The surface that this nanobody covered on its target, a BlaI/MecI/CopY family transcriptional regulator from Catenulisporales, centred on a helix bearing both acidic and hydrophobic side chains. Nearby loops and the target's N-terminus added to the site. All structures and binding effects described here were computed, and none was measured.

Target sequence: MARLGELERAVMDVLWNTPEPVPATHIVDVLPREHAPAVTTILTVLDRLGAKGFVTRVRHGRAYRYSATTSKAELIANTMLEALDTTSDRRSALVHFAGAVSEEEKAVLRELLASG

Starting nanobody: EVQLVESGGGVVQPGGSLRLSCAASGFRSGSGIMYWYRQAAGIERELIATIFVLGTTNYVDSVKGRFTISRDNSENTMYLQMNSLRAEDTGLYYCARRNLLFDDRDYWGQGTLVTVSS

The predicted pose of the binder on its target:
């Protein structure tokens, strides 16, 4: 995603893999070694992600706990729609997409669309 | 072409209610992540509410329980219902549609003024 920097993506990956809200120290502890930043740096990143709408926080005692505002799957669905909006020929884009997905994915799509 | 137009701002007493509208035009999908921001004098623009493509909503702490974001996809219109208004809610309210994939495709309205005073 063009909107997320490398550290921001790493933080979001932690939050998407963590079902409950967590303190900033938890995020520091589980980040990959090549991203070993200070807690204050992670707090700054969380503030930026909150300003972009990707992170929400809840107060737990004197500290905040953080979580992703929505699922990774919902954000992926949104980016697929954004990509479709770049073309006036949405039909052709959808035809090529359908041809490129796996046979298992095609079967899932057929099932979901037929049940509607 | 692509436009966002806010309406519904005005002057209201503390404890009052106001409903803002954001009419979107020029979008083919009729959906996307939509946002409400506000800006008080001398302060940077603040995100206050988000509605995602599948209807998930999110709010900043200062407005939780008082403000409700909603969307009418058939009219391509987003709303912000503001209840229990306080003086600190005074400001210019903007709707926005911001892309995750292409940040050169962010769209902003011109804003609607909300004044909460006795």
């Amino acid at each position: 995603m063009a909107r997320l920097g490398e550290l921001e993506r790493a933080v979001m990956d932690v939050l998407w893999n963590t079902p409950e809200p967590v303190p900033a120290t938890h995020i520091v502890d589980v980040l990959p070694r090549e991203h070993a930043p200070a807690v204050t740096t992670i707090l700054t990143v969380l503030d930026r992600l909150g300003a972009k709408g990707f992170v929400t926080r809840v107060r737990h005692g004197r500290a905040y706990r953080y979580s992703a505002t929505t699922s990774k799957a919902e954000l992926i669905a949104n980016t697929m729609l954004e990509a479709l909006d770049t073309t006036s020929d949405r039909r052709s884009a959808l035809v090529h997409f359908a041809g490129a997905v796996s046979e298992e994915e095609k079967a899932v799509l057929r099932e979901l669309l037929a049940s509607g | 072409e692509v436009q966002l137009v806010e309406s519904g701002g005005g002057v209201v007493q503390p404890g009052g209610s106001l409903r803002l509208s954001c009419a979107a035009s020029g979008f083919r999908s009729g959906s996307g992540i939509m946002y409400w921001y506000r800006q008080a004098a001398g302060i940077e623009r603040e995100l206050i509410a988000t509605i995602f493509v599948l209807g998930t909503t999110n709010y900043v702490d200062s407005v939780k329980g008082r403000f409700t974001i909603s969307r009418d996809n058939s009219e391509n219109t987003m709303y912000l219902q503001m209840n229990s208004l306080r003086a600190e809610d005074t400001g210019l309210y903007y709707c926005a549609r911001r892309n995750l994939l292409f940040d050169d495709r962010d769209y902003w309205g011109q804003g609607t003024l909300v004044t909460v005073s006795s």

Numbering runs sequentially along each chain and follows no antibody scheme. At the start, the binder's CDR2 lay against target T69, T70, E74, L75 and N78, and CDR1 reached target N78 through I33. In CDR3, binder L100 rested on target F54, L75 and T79, while binder L101 and F102 followed the helix to target E82, A83 and T86.

The first design combined S31M in CDR1 with V53P in CDR2 and came out behind the start in the prediction. Binder S31 had only grazed target L81, whereas V53 had leaned on target N78. The variant could not be placed reliably, so there were no new contacts to explain the loss.

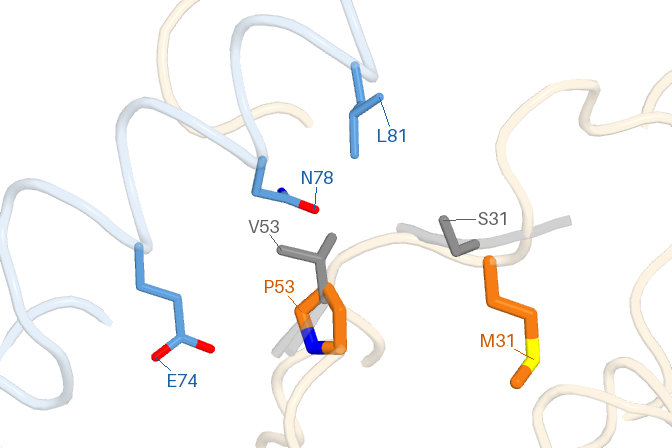
V53P and S31M near target E74, N78 and L81, with old side chains in gray, new ones in orange and target residues in blue. Dashes in these pictures mark polar contacts in a single prediction; a bond that most other predictions lack is treated as absent in the text.

With V53N and N58K in CDR2 and L100N in CDR3, the modelled interface deteriorated sharply, and the start was kept. Binder V53 had touched target N78, N58 had hydrogen-bonded to target T56, and L100 had occupied a largely hydrophobic patch. Polar asparagine probably suited that patch poorly, but three simultaneous mutations and an uncertain pose left the cause open.

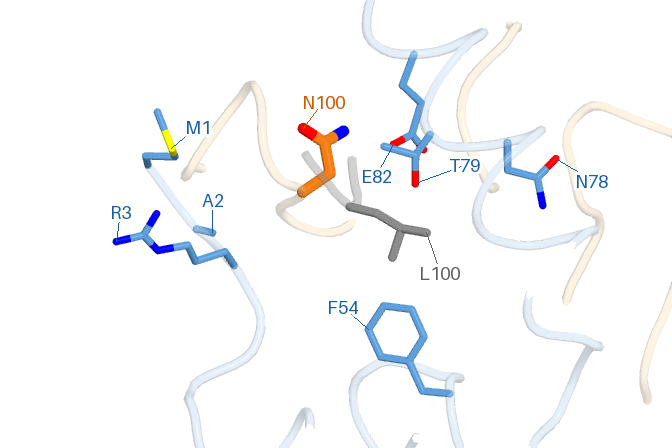
L100N with target M1, A2, R3, F54, N78, T79 and E82.

G30R in CDR1 and N99S in CDR3 together improved the modelled interface, and both were carried forward. Binder S99 kept the backbone hydrogen bond to target R3 and formed a hydrogen bond to target E82, against which asparagine had simply rested. Binder L100 also gained contact with target N78. Binder G30 had lacked a steady partner, and R30 sat near the similarly charged target R90. Serine therefore looked the likelier contributor, though neither mutation was tested alone.

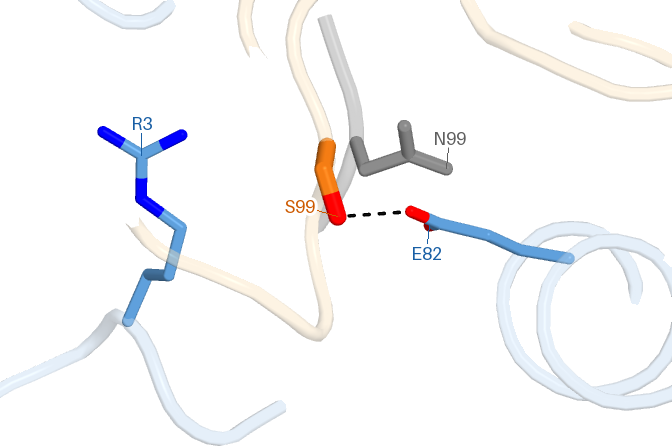
N99S beside target R3 and E82.

A design carrying Y35R, L54K and L100D, one in each CDR, fell far behind the best design so far in the prediction. Binder Y35 had hydrogen-bonded to the backbone of target K52, L54 had lain against target E74, and L100 against target F54, L75 and N78. No dependable pose emerged. Burying a charge is costly, which made aspartate a plausible culprit, but the other mutations introduced charges too.

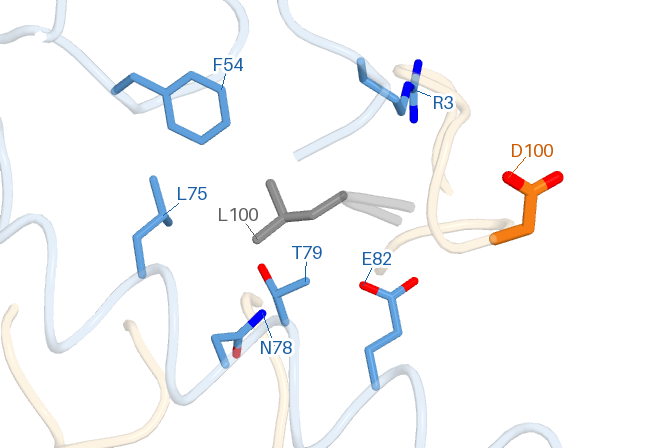
L100D laid onto the earlier design's pose, with target R3, F54, L75, N78, T79 and E82.

When S31K was paired with L101R, the modelled interface deteriorated greatly. In the best design so far, binder S31 touched target L81 and hydrogen-bonded to target D85, while lysine merely brushed L81. Binder L101 had fitted against target T79, E82 and A83, but arginine made only glancing contacts, and neighbouring F102 lost target T86. Looser CDR3 packing may have accounted for much of the decline.

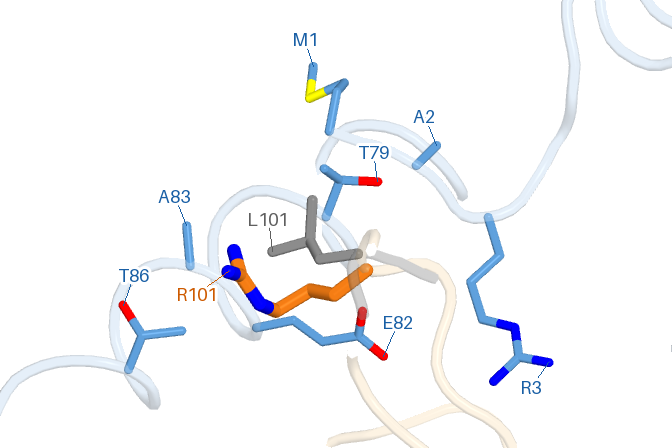
L101R with target M1, A2, R3, T79, E82, A83 and T86.

S31M on its own came out ahead in the prediction and joined G30R and N99S in the best design so far. Methionine gave up serine's contacts with target L81 and D85 and found no lasting partner. However, binder S29 gained a hydrogen bond to target R90, and binder R30 settled against target L81 and hydrogen-bonded to its backbone. The benefit seemed indirect, arising from a rearrangement of CDR1.

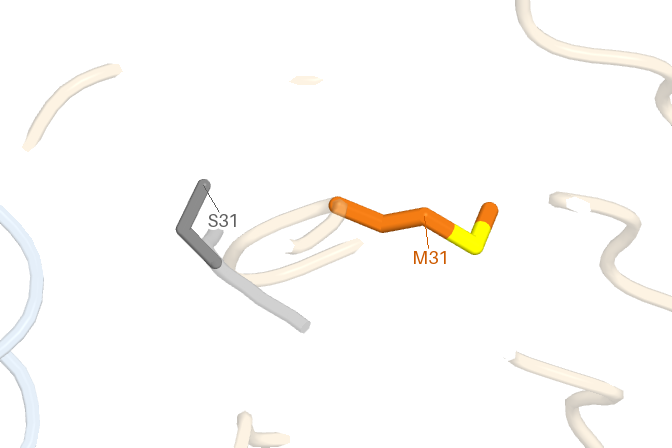
S31M, with the old binder laid onto the new pose and no target residue close enough to be drawn.

Adding V53P alone made the modelled interface deteriorate. Valine had contacted target N78 and L81, with a backbone hydrogen bond to N78. Proline, which restricts the backbone and has no amide hydrogen, kept only the packing against N78. The disturbance appeared to spread, since binder S29, I33 and F52 lost contacts with target R90, N78 and L75, respectively.

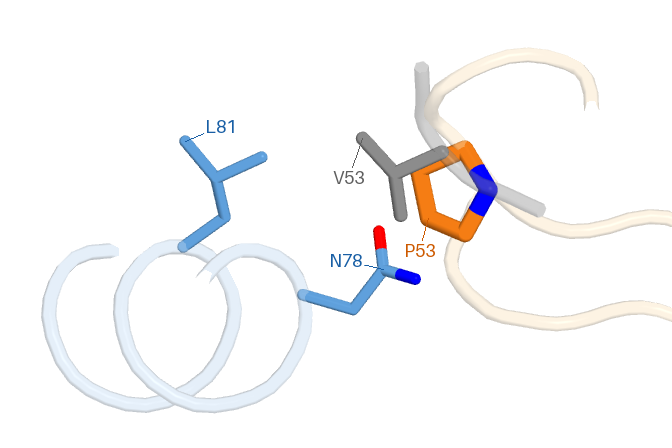
V53P beside target N78 and L81.

The next design combined V53P with R28K in CDR1 and R105L in CDR3, and it came out about level in the prediction, so it was not adopted. Binder position 28 stayed peripheral, position 105 had no steady contact before or after, and proline again touched only target N78. CDR1 traded its S29 and R30 contacts for hydrogen bonds to target E82 and D85, and binder M31 reached target L81. This shift may have offset the cost of proline.

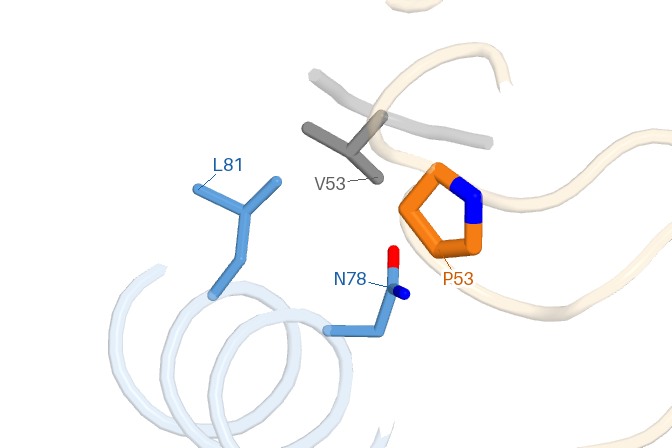
V53P with target N78 and L81.

R28K alone left the modelled interface essentially unchanged and was not kept. Arginine had only skimmed target S88 and lysine made no consistent contact, as might be expected of a charge-preserving swap at the rim.

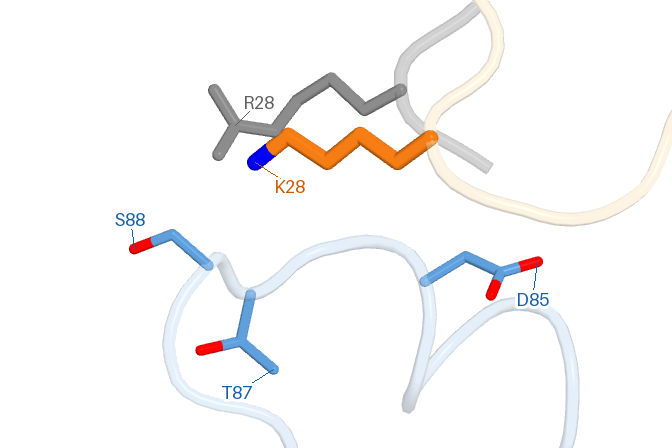
R28K near target D85, T87 and S88.

Pairing R28K with D106E in CDR3 put the design behind in the prediction. Binder K28 grazed target R90, and binder S29 lost its hydrogen bond to that arginine. Neither acid at binder position 106 held a steady contact, so any effect of the longer side chain was presumably indirect.

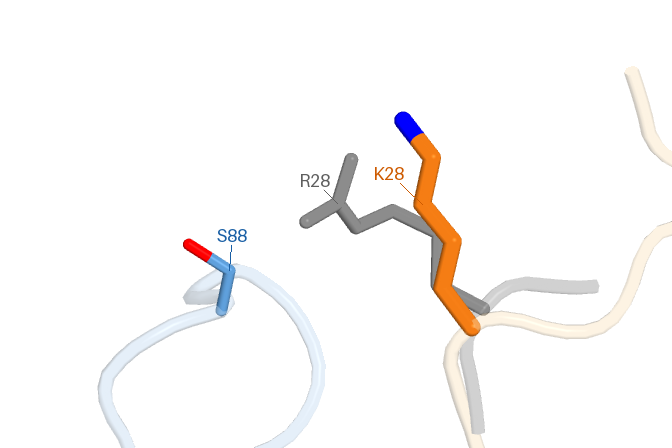
R28K near target S88.

The modelled interface deteriorated severely with I33V in CDR1 and L100D in CDR3, and no trustworthy pose was found. Binder I33 had touched target N78. Binder L100 had nestled among target F54, N78 and T79 while its backbone hydrogen-bonded to target A2 and E82. Aspartate would replace that hydrophobic packing with a negative charge near E82, a likely penalty, although a contribution from I33V could not be excluded.

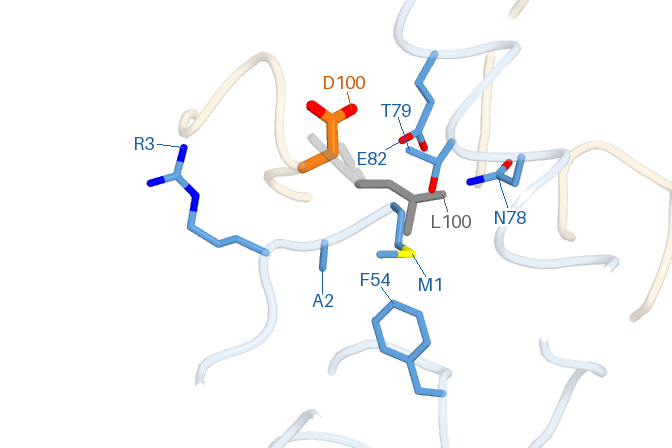
L100D with target M1, A2, R3, F54, N78, T79 and E82.

T56S in CDR2 with F102V in CDR3 came out far behind in the prediction. Binder S56 preserved the hydrogen bond to target E74, but the smaller valine lost phenylalanine's contact with target T86. CDR1 also let go of target L81 and R90. These changes pointed more toward F102V, without isolating it.

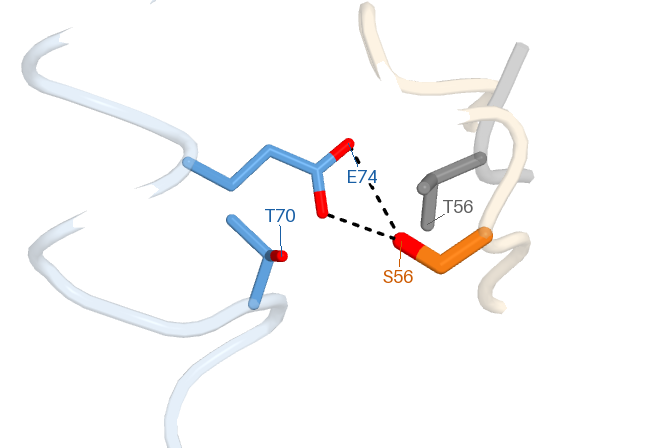
Binder T56S beside target T70 and E74.

Two CDR2 mutations, F52L and G55S, caused the modelled interface to deteriorate. The ring of binder F52 had spanned target T69, T70, E74 and L75, whereas leucine reached only T70. Serine lost glycine's faint contact with target E74, and CDR1 again released target L81 and R90. A new salt bridge from binder R97 to target D85 and a backbone hydrogen bond from binder L101 to target E82 apparently did not compensate.

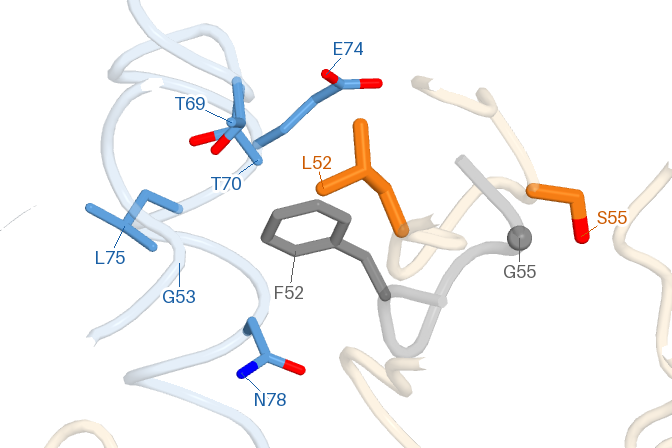
F52L and G55S with target G53, T69, T70, E74, L75 and N78.

The single mutation S99D came out behind in the prediction. Serine had hydrogen-bonded to target E82, and aspartate put a negative charge beside that carboxylate. Repulsion probably outweighed the backbone hydrogen bonds gained from binder D99 to target R3 and from binder L101 to target E82.

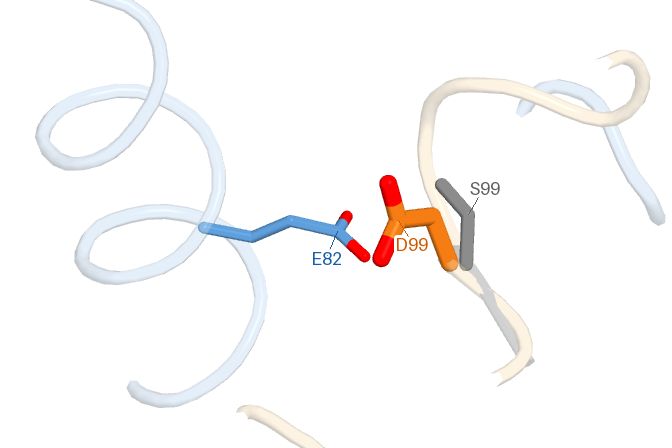
S99D beside target E82.

With R28S and T56N, the modelled interface held roughly steady, and the best design so far was retained. Binder position 28 exchanged a marginal contact with target S88 for one with D85. Binder N56 still hydrogen-bonded to target E74 and also pressed against it, although binder F52 lost target T69 and L75. An amide seemed able to stand in for threonine's hydroxyl.

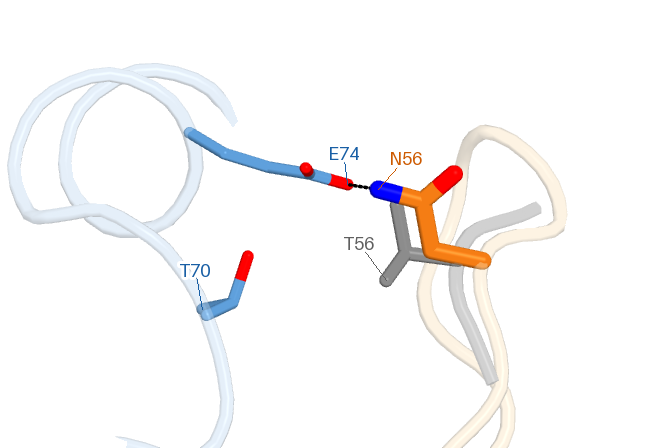
Binder T56N beside target T70 and E74.

T56V, tried alone, fell behind in the prediction. Valine resembles threonine in shape but has a methyl in place of the hydroxyl, so it tested that group fairly cleanly. The hydrogen bond to target E74 disappeared, leaving only faint contacts, and binder R30 lost its bond to the backbone of target L81. This suggested that binder position 56 needed a hydrogen-bond donor.

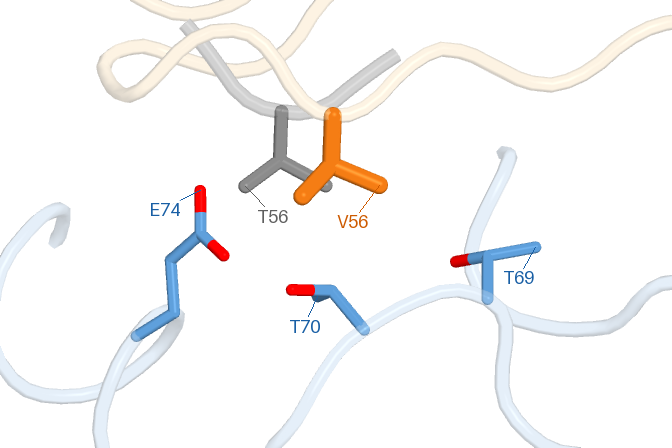
Binder T56V with target T69, T70 and E74.

R28K, V53P and D106E were then combined, and the modelled interface improved, so all three were kept. Binder K28 only brushed target D85 and T86, E106 grazed target A51, and P53 retained just the packing against target N78. In place of their contacts with target R90 and L81, binder S29 lay against target E82 and hydrogen-bonded to its backbone, while the backbone of binder R30 bonded to target D85. A similar shift had accompanied R28K, V53P and R105L without a gain, so the contacts did not fully explain the result. Since V53P alone and R28K with D106E had both fallen behind, these mutations evidently depended on their context.

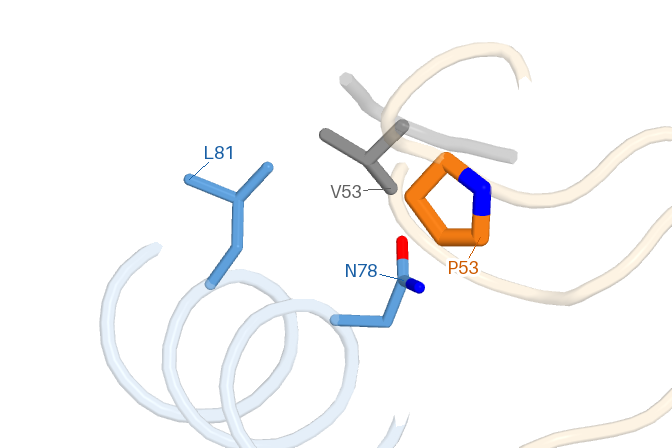
V53P next to target N78 and L81.

That design was the best overall and came out far ahead of the start in the prediction, with a confidently modelled interface. It carried R28K, G30R, S31M, V53P, N99S and D106E.

Final nanobody: EVQLVESGGGVVQPGGSLRLSCAASGFKSRMGIMYWYRQAAGIERELIATIFPLGTTNYVDSVKGRFTISRDNSENTMYLQMNSLRAEDTGLYYCARRSLLFDDREYWGQGTLVTVSS

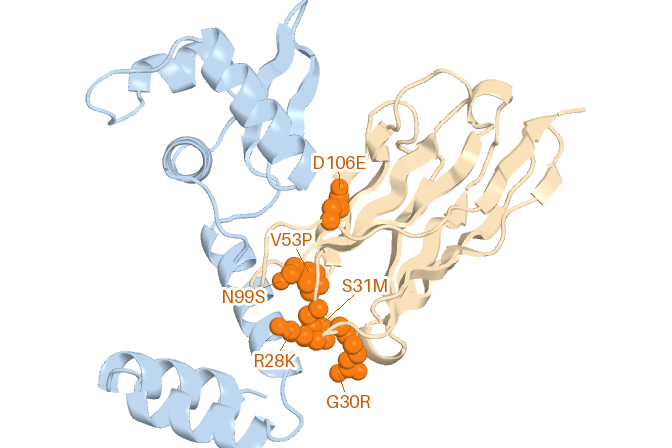
The whole final complex, with the target in pale blue, the binder in pale orange and side chains that differ from the start as orange spheres.

For this target, the predictions favored a hydrophobic stretch in CDR3: binder L100 against target F54, L75, N78 and T79, L101 against target T79, E82 and A83, and F102 reaching target T86. In CDR2 they favored the broad aromatic ring of binder F52. Every design that replaced one of these residues fell behind, though always with other mutations present.

Around that core, the predictions favored neutral hydrogen-bond donors facing the target's acids, with serine at binder position 99 for target E82 and threonine or asparagine at binder position 56 for target E74. Methionine was preferred to serine at binder position 31, in a CDR1 that finally lay along target L81, E82 and D85. Proline at binder position 53 came out ahead only alongside K28 and E106. The binder changes to avoid, on the modelled evidence, were polar or charged residues at 100 and 101, smaller side chains at 52 and 102, an acid at 99 and loss of the donor at 56.